Side-chain changes in a minibinder against a LysM domain-containing protein

The binder covers a surface of its target, a LysM domain-containing protein, that is made mostly of loops. Aromatic and aliphatic side chains lie there among acidic residues and exposed backbone groups. The binder itself is a helical protein of 94 residues.

Target sequence: MGNYIVADGDNLWSISGQGSVYGNPYQWPLIFKNNSSKIKDADLIYPGQTFDIPKASDAEIAAAVEHAKTRGAWVIGEVEASDLNYLAQ

Starting binder sequence: SPVEIVQKVGRLGFSPPERDYFRLKLLLRMSAEEIREVNRARYEKTYEKYGDEKIKKALEEFEKKSDEEVKRIIEKNVKSYEGYGFEEVDKLLQ

Predicted complex (target, then binder):
């Protein structure tokens, strides 16, 4: 398990896609869930945040990828309901 | 408005990453000030809801960026979505 410091222009998709992280951008919900105390909106991160990058079971990876492919549309300033459901699992 | 345009993308029948790609492509066609307006709206609404002073500071830092830096950030974000088969979105931006 490692730490990632958010840089300018990062988003969860791009962080997850880095070879040093997961090499798969669809796994971004793993970062979101493990850092949910810091990430209030999956679509809003900013430079200087530090995220813990979790190791995950195959089942956790599958759930994350499924969420990334099916999550609902966001509205500015509102927490997306399917994100809340994912976090509760 | 720029905010309304970005919002409406969420109503289209795209998959989640296709929506994100489309929104970024729209931002890339906007001026740096229009991009700041969308960014500001997102940060301010989140700050209103959670009161996290780190969000306010992050917005202030984004507002200091040059027009060139703002556009470059959007370009970098668009690039992160390339290669995953979302290029059909480009036909809608003609």
């Amino acid at each position: 398990m490692g730490n990632y410091i958010v840089a300018d222009g990062d988003n969860l998709w791009s962080i997850s896609g880095q070879g040093s992280v997961y090499g798969n951008p669809y796994q971004w919900p793993l970062i979101f869930k493990n850092n949910s105390s810091k990430i209030k909106d999956a679509d809003l991160i900013y430079p200087g945040q530090t995220f813990d990058i979790p190791k995950a079971s195959d089942a956790e990876i599958a759930a994350a990828v499924e969420h990334a492919k099916t999550r609902g549309a966001w509205v500015i300033g509102e927490v997306e309901a399917s994100d809340l459901n994912y976090l509760a699992q | 408005s720029p905010v309304e345009i970005v919002q409406k993308v969420g109503r289209l029948g795209f998959s989640p990453p296709e929506r994100d790609y489309f929104r970024l492509k729209l931002l890339l066609r906007m001026s740096a000030e229009e991009i700041r307006e969308v960014n500001r709206a997102r940060y301010e609404k989140t700050y209103e809801k959670y009161g996290d002073e780190k969000i306010k500071k992050a917005l202030e830092e984004f507002e200091k960026k040059s027009d060139e830096e703002v556009k470059r950030i959007i370009e970098k974000n668009v690039k992160s979505y390339e290669g995953y088969g979302f290029e059909e979105v480009d036909k809608l931006l003609q």

All structures and binding effects described here are computed predictions, and none is measured. Each design is made from, and compared with, the best one so far, called the parent. Substitutions are always in the binder.

What happens on changing Ser80 to Pro, in helix 5? The substitution is predicted to be tolerated, ranking about level with the parent, which stays. Proline keeps the backbone hydrogen bond to target Trp13 and the contact with target Ser14, suggesting that the serine hydroxyl is dispensable. Nearby, binder Asn77 loses its hydrogen bond to target Asn11.

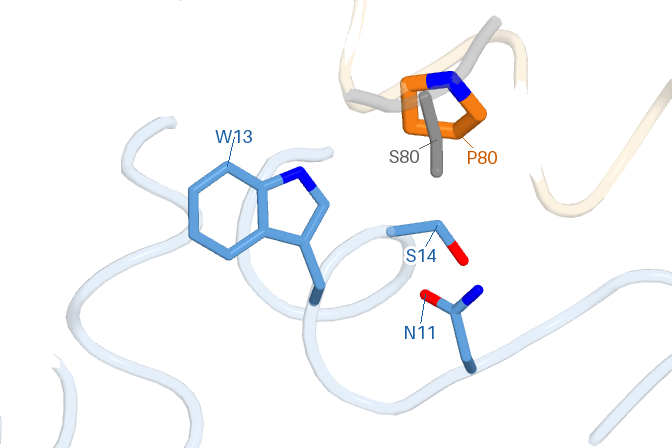
Ser80 to Pro, with the old side chain gray, the new one orange, and target Asn11, Trp13 and Ser14 blue. Throughout, dashed lines are the polar contacts of just the one model drawn; a bond that most other predictions lack is treated as absent in the text.

How does Gln7 to Glu in helix 1 fare with Arg23 to Val in helix 2? The design ranks worse. Gln7 lies against target Val75 and Ile76 and hydrogen-bonds to the Ile76 backbone, whereas glutamate, lacking the amide donor, keeps only the Ile76 packing. The short Val23 loses arginine's contact with target Trp74. Either loss could be responsible.

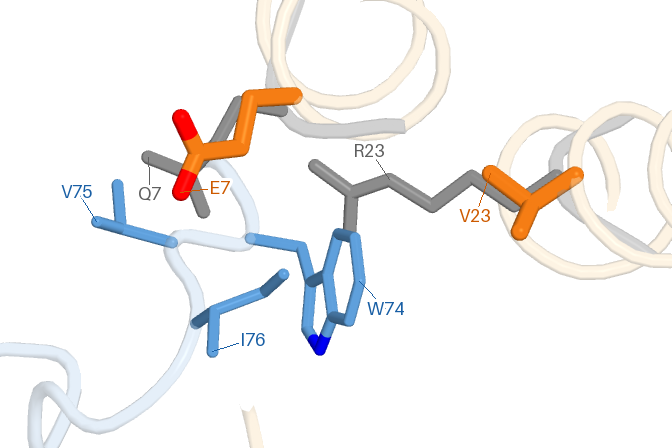
Gln7 to Glu and Arg23 to Val, beside target Trp74, Val75 and Ile76.

What about Tyr81 to Leu in helix 5 and Tyr84 to Phe in the following loop? The pair is predicted to be severely damaging. In the parent, both tyrosines rest on target Trp13, and Tyr84 also meets target Pro25. The variant cannot be placed reliably on the target, so disruption of this aromatic cluster is only an inference.

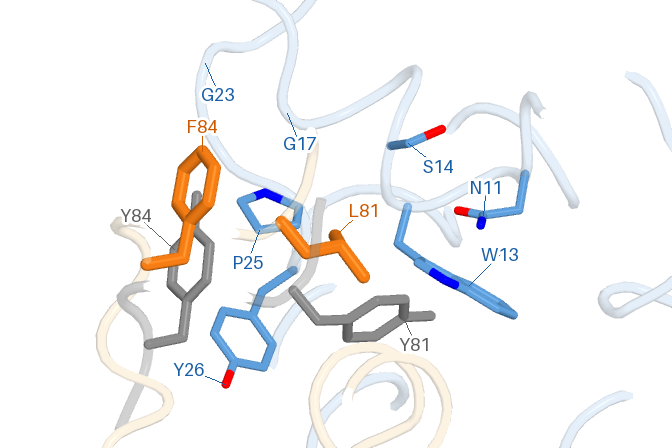
Tyr81 to Leu and Tyr84 to Phe, with target residues including Trp13, Pro25 and Tyr26.

What follows from Arg19 to Leu in helix 2 and Tyr43 to Val in helix 3? Together they are expected to reduce affinity. Leucine preserves arginine's contact with target Ala73, but where tyrosine presses against target Leu44, valine only grazes it and neighbouring Tyr46. Losing the large ring is a plausible cause, though it is not tested alone.

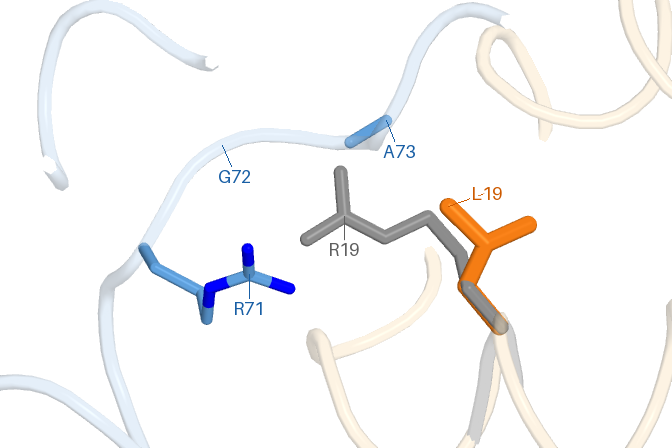
Arg19 to Leu, near target Arg71, Gly72 and Ala73.

What is the effect of Pro17 to Asp in helix 2 with Lys54 to Glu in helix 4? This design is expected to be a much weaker binder. Position 17 still meets target Trp13 and Tyr26, even adding a hydrogen bond to Tyr26, and position 54 stays on target Tyr46. The contacts do not explain the drop, though added negative charge may suit this partly acidic surface poorly.

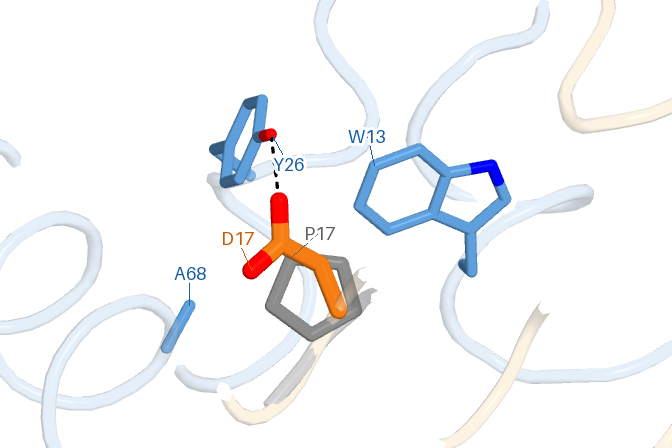
Pro17 to Asp, with target Trp13, Tyr26 and Ala68.

Does Lys49 to Arg, in helix 3, make a difference? It is predicted to be advantageous, and this design becomes the parent. Lysine only brushes target Gly77, Glu78 and Val79. Arginine hydrogen-bonds to the Gly77 backbone and lies against Val79, which binder Tyr50 releases. Its longer reach and broad donor group probably help it engage this loop.

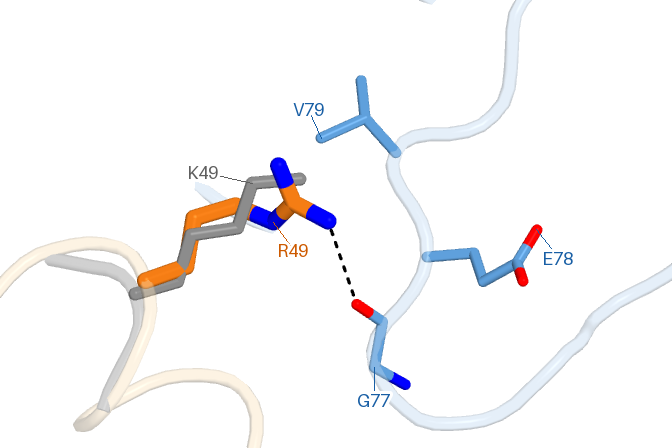
Lys49 to Arg, alongside target Gly77, Glu78 and Val79.

How do Arg23 to Gln, Arg42 to Glu and Ser80 to Asp fare together? They rank far worse, and no dependable binding position emerges. In the parent, Arg23 hydrogen-bonds to the target Trp74 backbone, Ser80 sits against target Ser14, and Arg42 in helix 3 forms a salt bridge with target Asp41. Reversing that charge beside target Asp41 and Asp43 could cause repulsion, but the other substitutions may contribute.

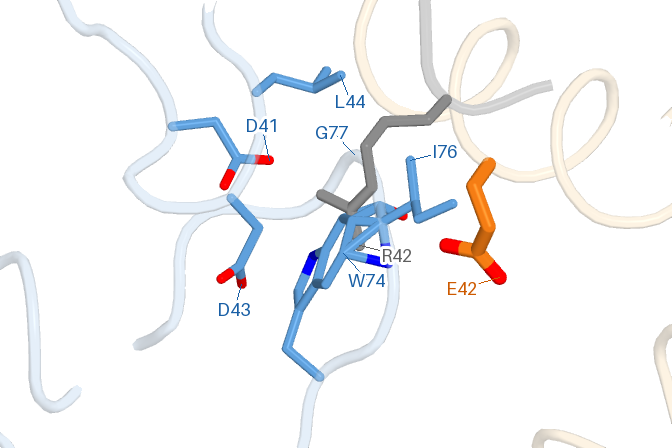
Arg42 to Glu, with target residues including Asp41, Asp43, Leu44 and Trp74.

What do the loop substitutions Tyr84 to Thr and Phe86 to Val do? They are expected to reduce affinity sharply. Threonine keeps the contact with target Trp13 but loses target Pro25, while valine merely skims the tryptophan on which phenylalanine rests. Small branched side chains seem unable to cover this patch as the rings do.

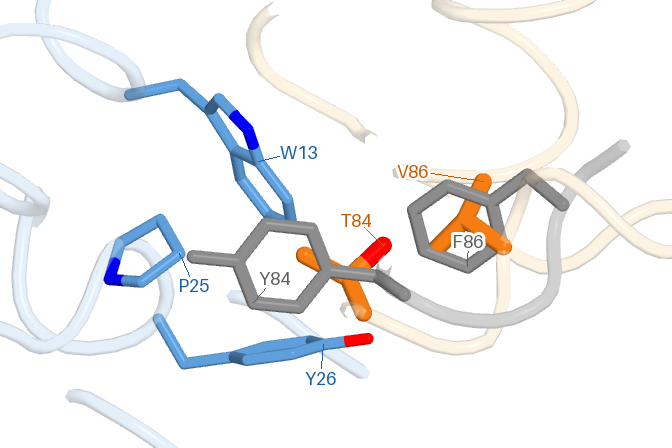
Tyr84 to Thr and Phe86 to Val, around target Trp13, Pro25 and Tyr26.

What if helix 2 carries Arg19 to Asn and Arg23 to Val? A much weaker binder is expected. The parent's arginines hydrogen-bond to the backbone of target Gly72 and Trp74, respectively, and lean on target Ala73 and Trp74. Neither replacement holds a lasting contact, probably because both are too short.

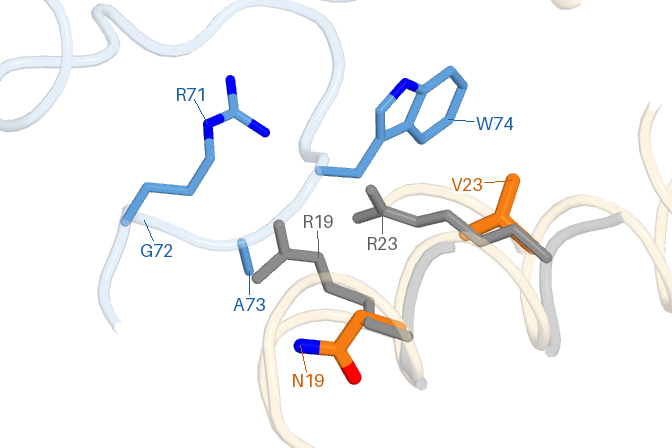
Arg19 to Asn and Arg23 to Val, with target Arg71 through Trp74.

Where does Arg19 to Lys with Arg49 to Ala rank? It ranks worse than the parent. Lysine retains the charge but loses the hydrogen bond to target Gly72 and hardly reaches target Ala73. Alanine gives up target Gly77 and Val79. Both changes remove backbone hydrogen bonds, and a new one from binder Tyr50 to target Lys40 apparently does not compensate.

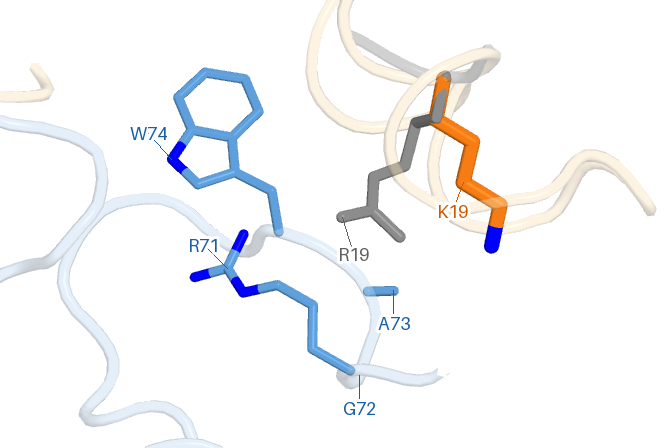
Arg19 to Lys, beside target Arg71, Gly72, Ala73 and Trp74.

What comes of Arg23 to Trp and Lys54 to Phe? The combination is predicted to be highly damaging. Phe54 keeps target Tyr46 and adds target Gly48 and Gln49, but Trp23 loses the hold on target Trp74, and binder Arg19 leaves target Ala73. The losses along that loop may outweigh the added packing.

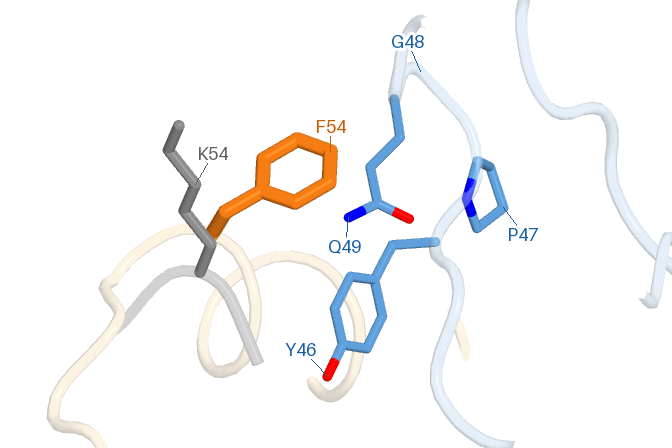
Lys54 to Phe, with target Tyr46, Pro47, Gly48 and Gln49.

What results from Gly10 to Ser, Leu24 to Phe and Asn77 to Gln, in helices 1, 2 and 5? The set is expected to enhance affinity, and all three pass into the new parent. From previously unengaged positions, Ser10 hydrogen-bonds to the target Trp74 backbone and Phe24 lightly touches target Asn11. Gln77 trades hydrogen bonds to target Gly9 and Asn11 for packing on Gly9. With gains and losses mixed, no single substitution can take the credit.

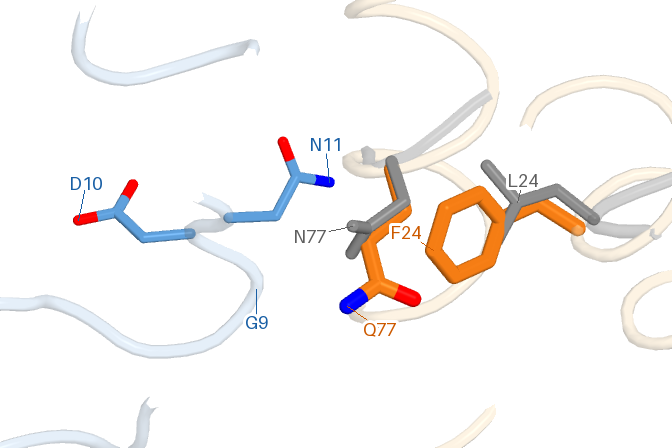
Asn77 to Gln and Leu24 to Phe, near target Gly9, Asp10 and Asn11.

How does Gly13 to Glu, in a loop, combine with Arg23 to Lys? The design is expected to be a stronger binder and becomes the parent. Binder position 13 makes no persistent contact either way, and lysine, like arginine, lies on target Trp74. Binder Val6 and Gln7 gain packing on target Ile76, and Val9 on Trp74, while binder Ser10 and Arg42 lose hydrogen bonds to the target backbone. The benefit may be indirect, since contacts at the changed positions do not explain it.

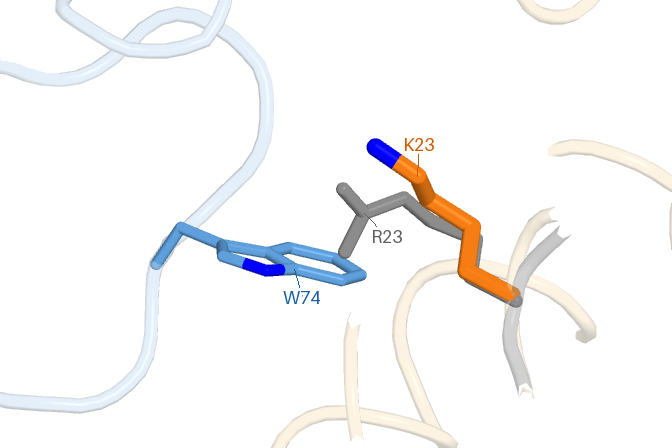
Arg23 to Lys, next to target Trp74.

What about Val9 to Arg, Tyr50 to Gln and Phe86 to Arg? These are predicted to be damaging. Gln50, in helix 3, maintains the contact with target Lys40, but Arg9 loses target Trp74 and Arg86 loses target Trp13. Nonpolar side chains appear to suit these two tryptophan-facing positions better.

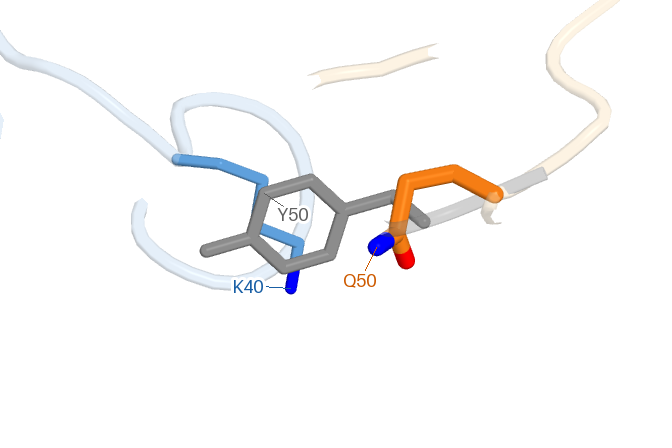
Tyr50 to Gln beside target Lys40, with the old binder overlaid on the new pose.

How does a design with Arg19 to Ser, Thr46 to Val and Ala58 to Glu compare? It ranks far worse. Ser19 loses target Ala73. Val46 in helix 3 keeps target Leu44 and adds target Asp41, while Glu58 in helix 4 remains on target Tyr46. Lost reach at position 19 or a carboxylate in place of a small nonpolar contact could each be costly.

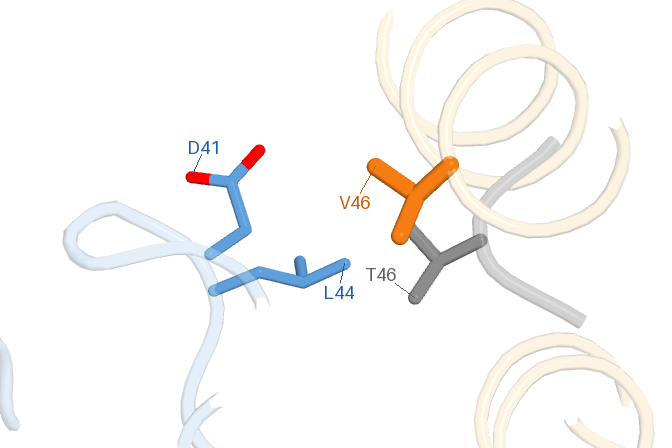
Thr46 to Val, with target Asp41 and Leu44.

What does Pro17 to Asp do alone? It is expected to reduce affinity. Proline touches both target Trp13 and Tyr26, while aspartate here keeps only Trp13. Because the earlier Asp17 design ranks far worse even with both contacts, the likely advantage of proline is its rigid, nonpolar ring against aromatic neighbours.

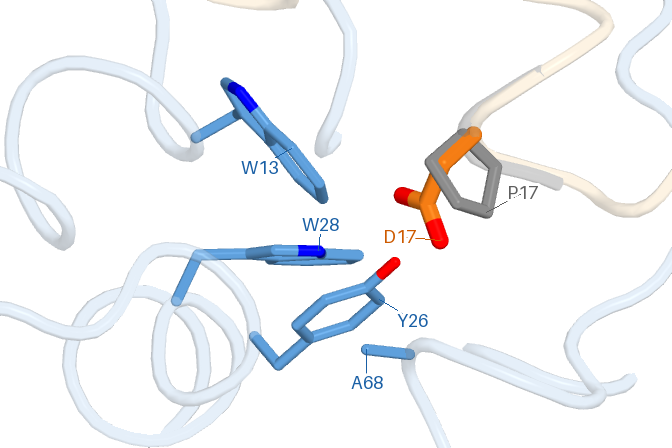
Pro17 to Asp, among target Trp13, Tyr26, Trp28 and Ala68.

Does Leu26 to Val, in helix 2, matter? It is predicted to be damaging. Neither side chain steadily touches the target, so direct contacts offer no explanation. Valine is less favorable in helices and may alter the binder's own packing, which would fit binder Gln7 and Val9 losing their packing on target Ile76 and Trp74.

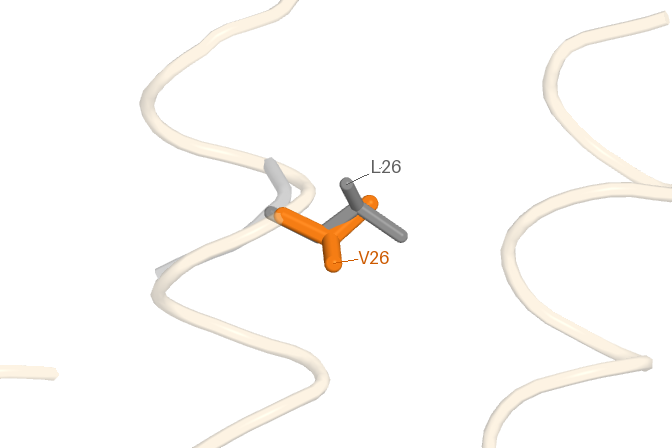
Leu26 to Val, with no target residue close enough to be drawn.

What happens with Val6 to Asn in helix 1 and Tyr81 to Val? A large reduction in affinity is expected. The parent's Val6 sits against target Trp74 and Ile76, and its Tyr81 against target Trp13. The variant's placement is too uncertain to describe new contacts, but it plausibly weakens both nonpolar patches at once.

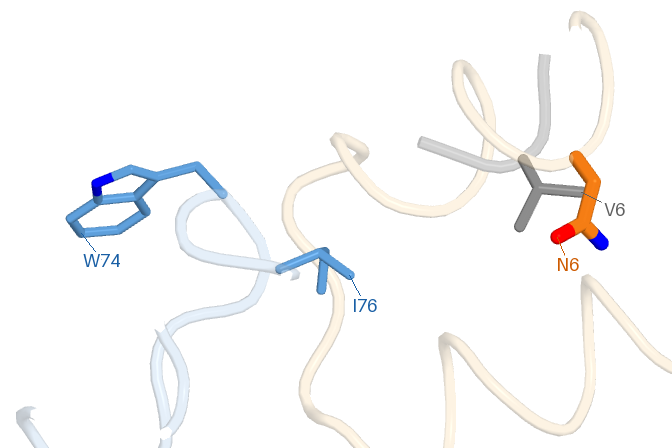
Val6 to Asn, near target Trp74 and Ile76.

How does Pro16 to Val, in helix 2, fare? It ranks worse. Proline fits against target Lys69, Thr70 and Arg71, and valine loses Lys69. Binder Val6, Gln7 and Arg19 also lose packing, suggesting that proline helps position the surrounding helices.

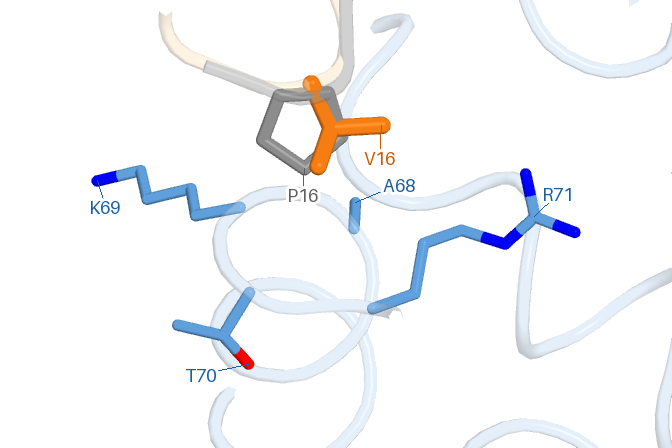
Pro16 to Val, with target Ala68, Lys69, Thr70 and Arg71.

The best design overall carries Gly10 to Ser, Gly13 to Glu, Arg23 to Lys, Leu24 to Phe, Lys49 to Arg and Asn77 to Gln. It ranks far better than the start, and its interface is predicted with confidence.

Final binder sequence: SPVEIVQKVSRLEFSPPERDYFKFKLLLRMSAEEIREVNRARYEKTYERYGDEKIKKALEEFEKKSDEEVKRIIEKQVKSYEGYGFEEVDKLLQ

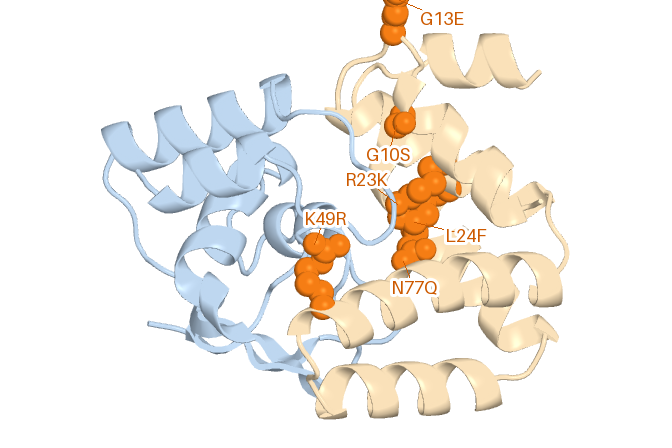
The final complex, with the target pale blue, the binder pale orange and side chains that differ from the start as orange spheres.

The predictions favor a binder that covers target Trp13 and Trp74. Around Trp13, they favor aromatic rings at binder positions 81, 84 and 86 and proline at 17, while position 80 bonds through its backbone and accepts serine or proline. Around target Trp74 and Ile76, they favor nonpolar side chains at binder positions 6 and 9, a hydrogen-bonding amide at 7, and a long, positive side chain at 23. Arginines at binder positions 19 and 49 reach the same target loop, binder Arg42 pairs with target Asp41, binder Tyr43 covers target Leu44, and binder Pro16 fits against target Lys69 through Arg71.

The predictions disfavor shrinking those aromatic rings, shortening the long basic side chains, replacing the binder's Pro16 or Leu26 with valine, and placing an acid at position 17 or, less certainly, 42. Many of these preferences come from combined substitutions, so the evidence is most direct at binder positions 16, 17, 26, 49 and 80, each of which is changed alone.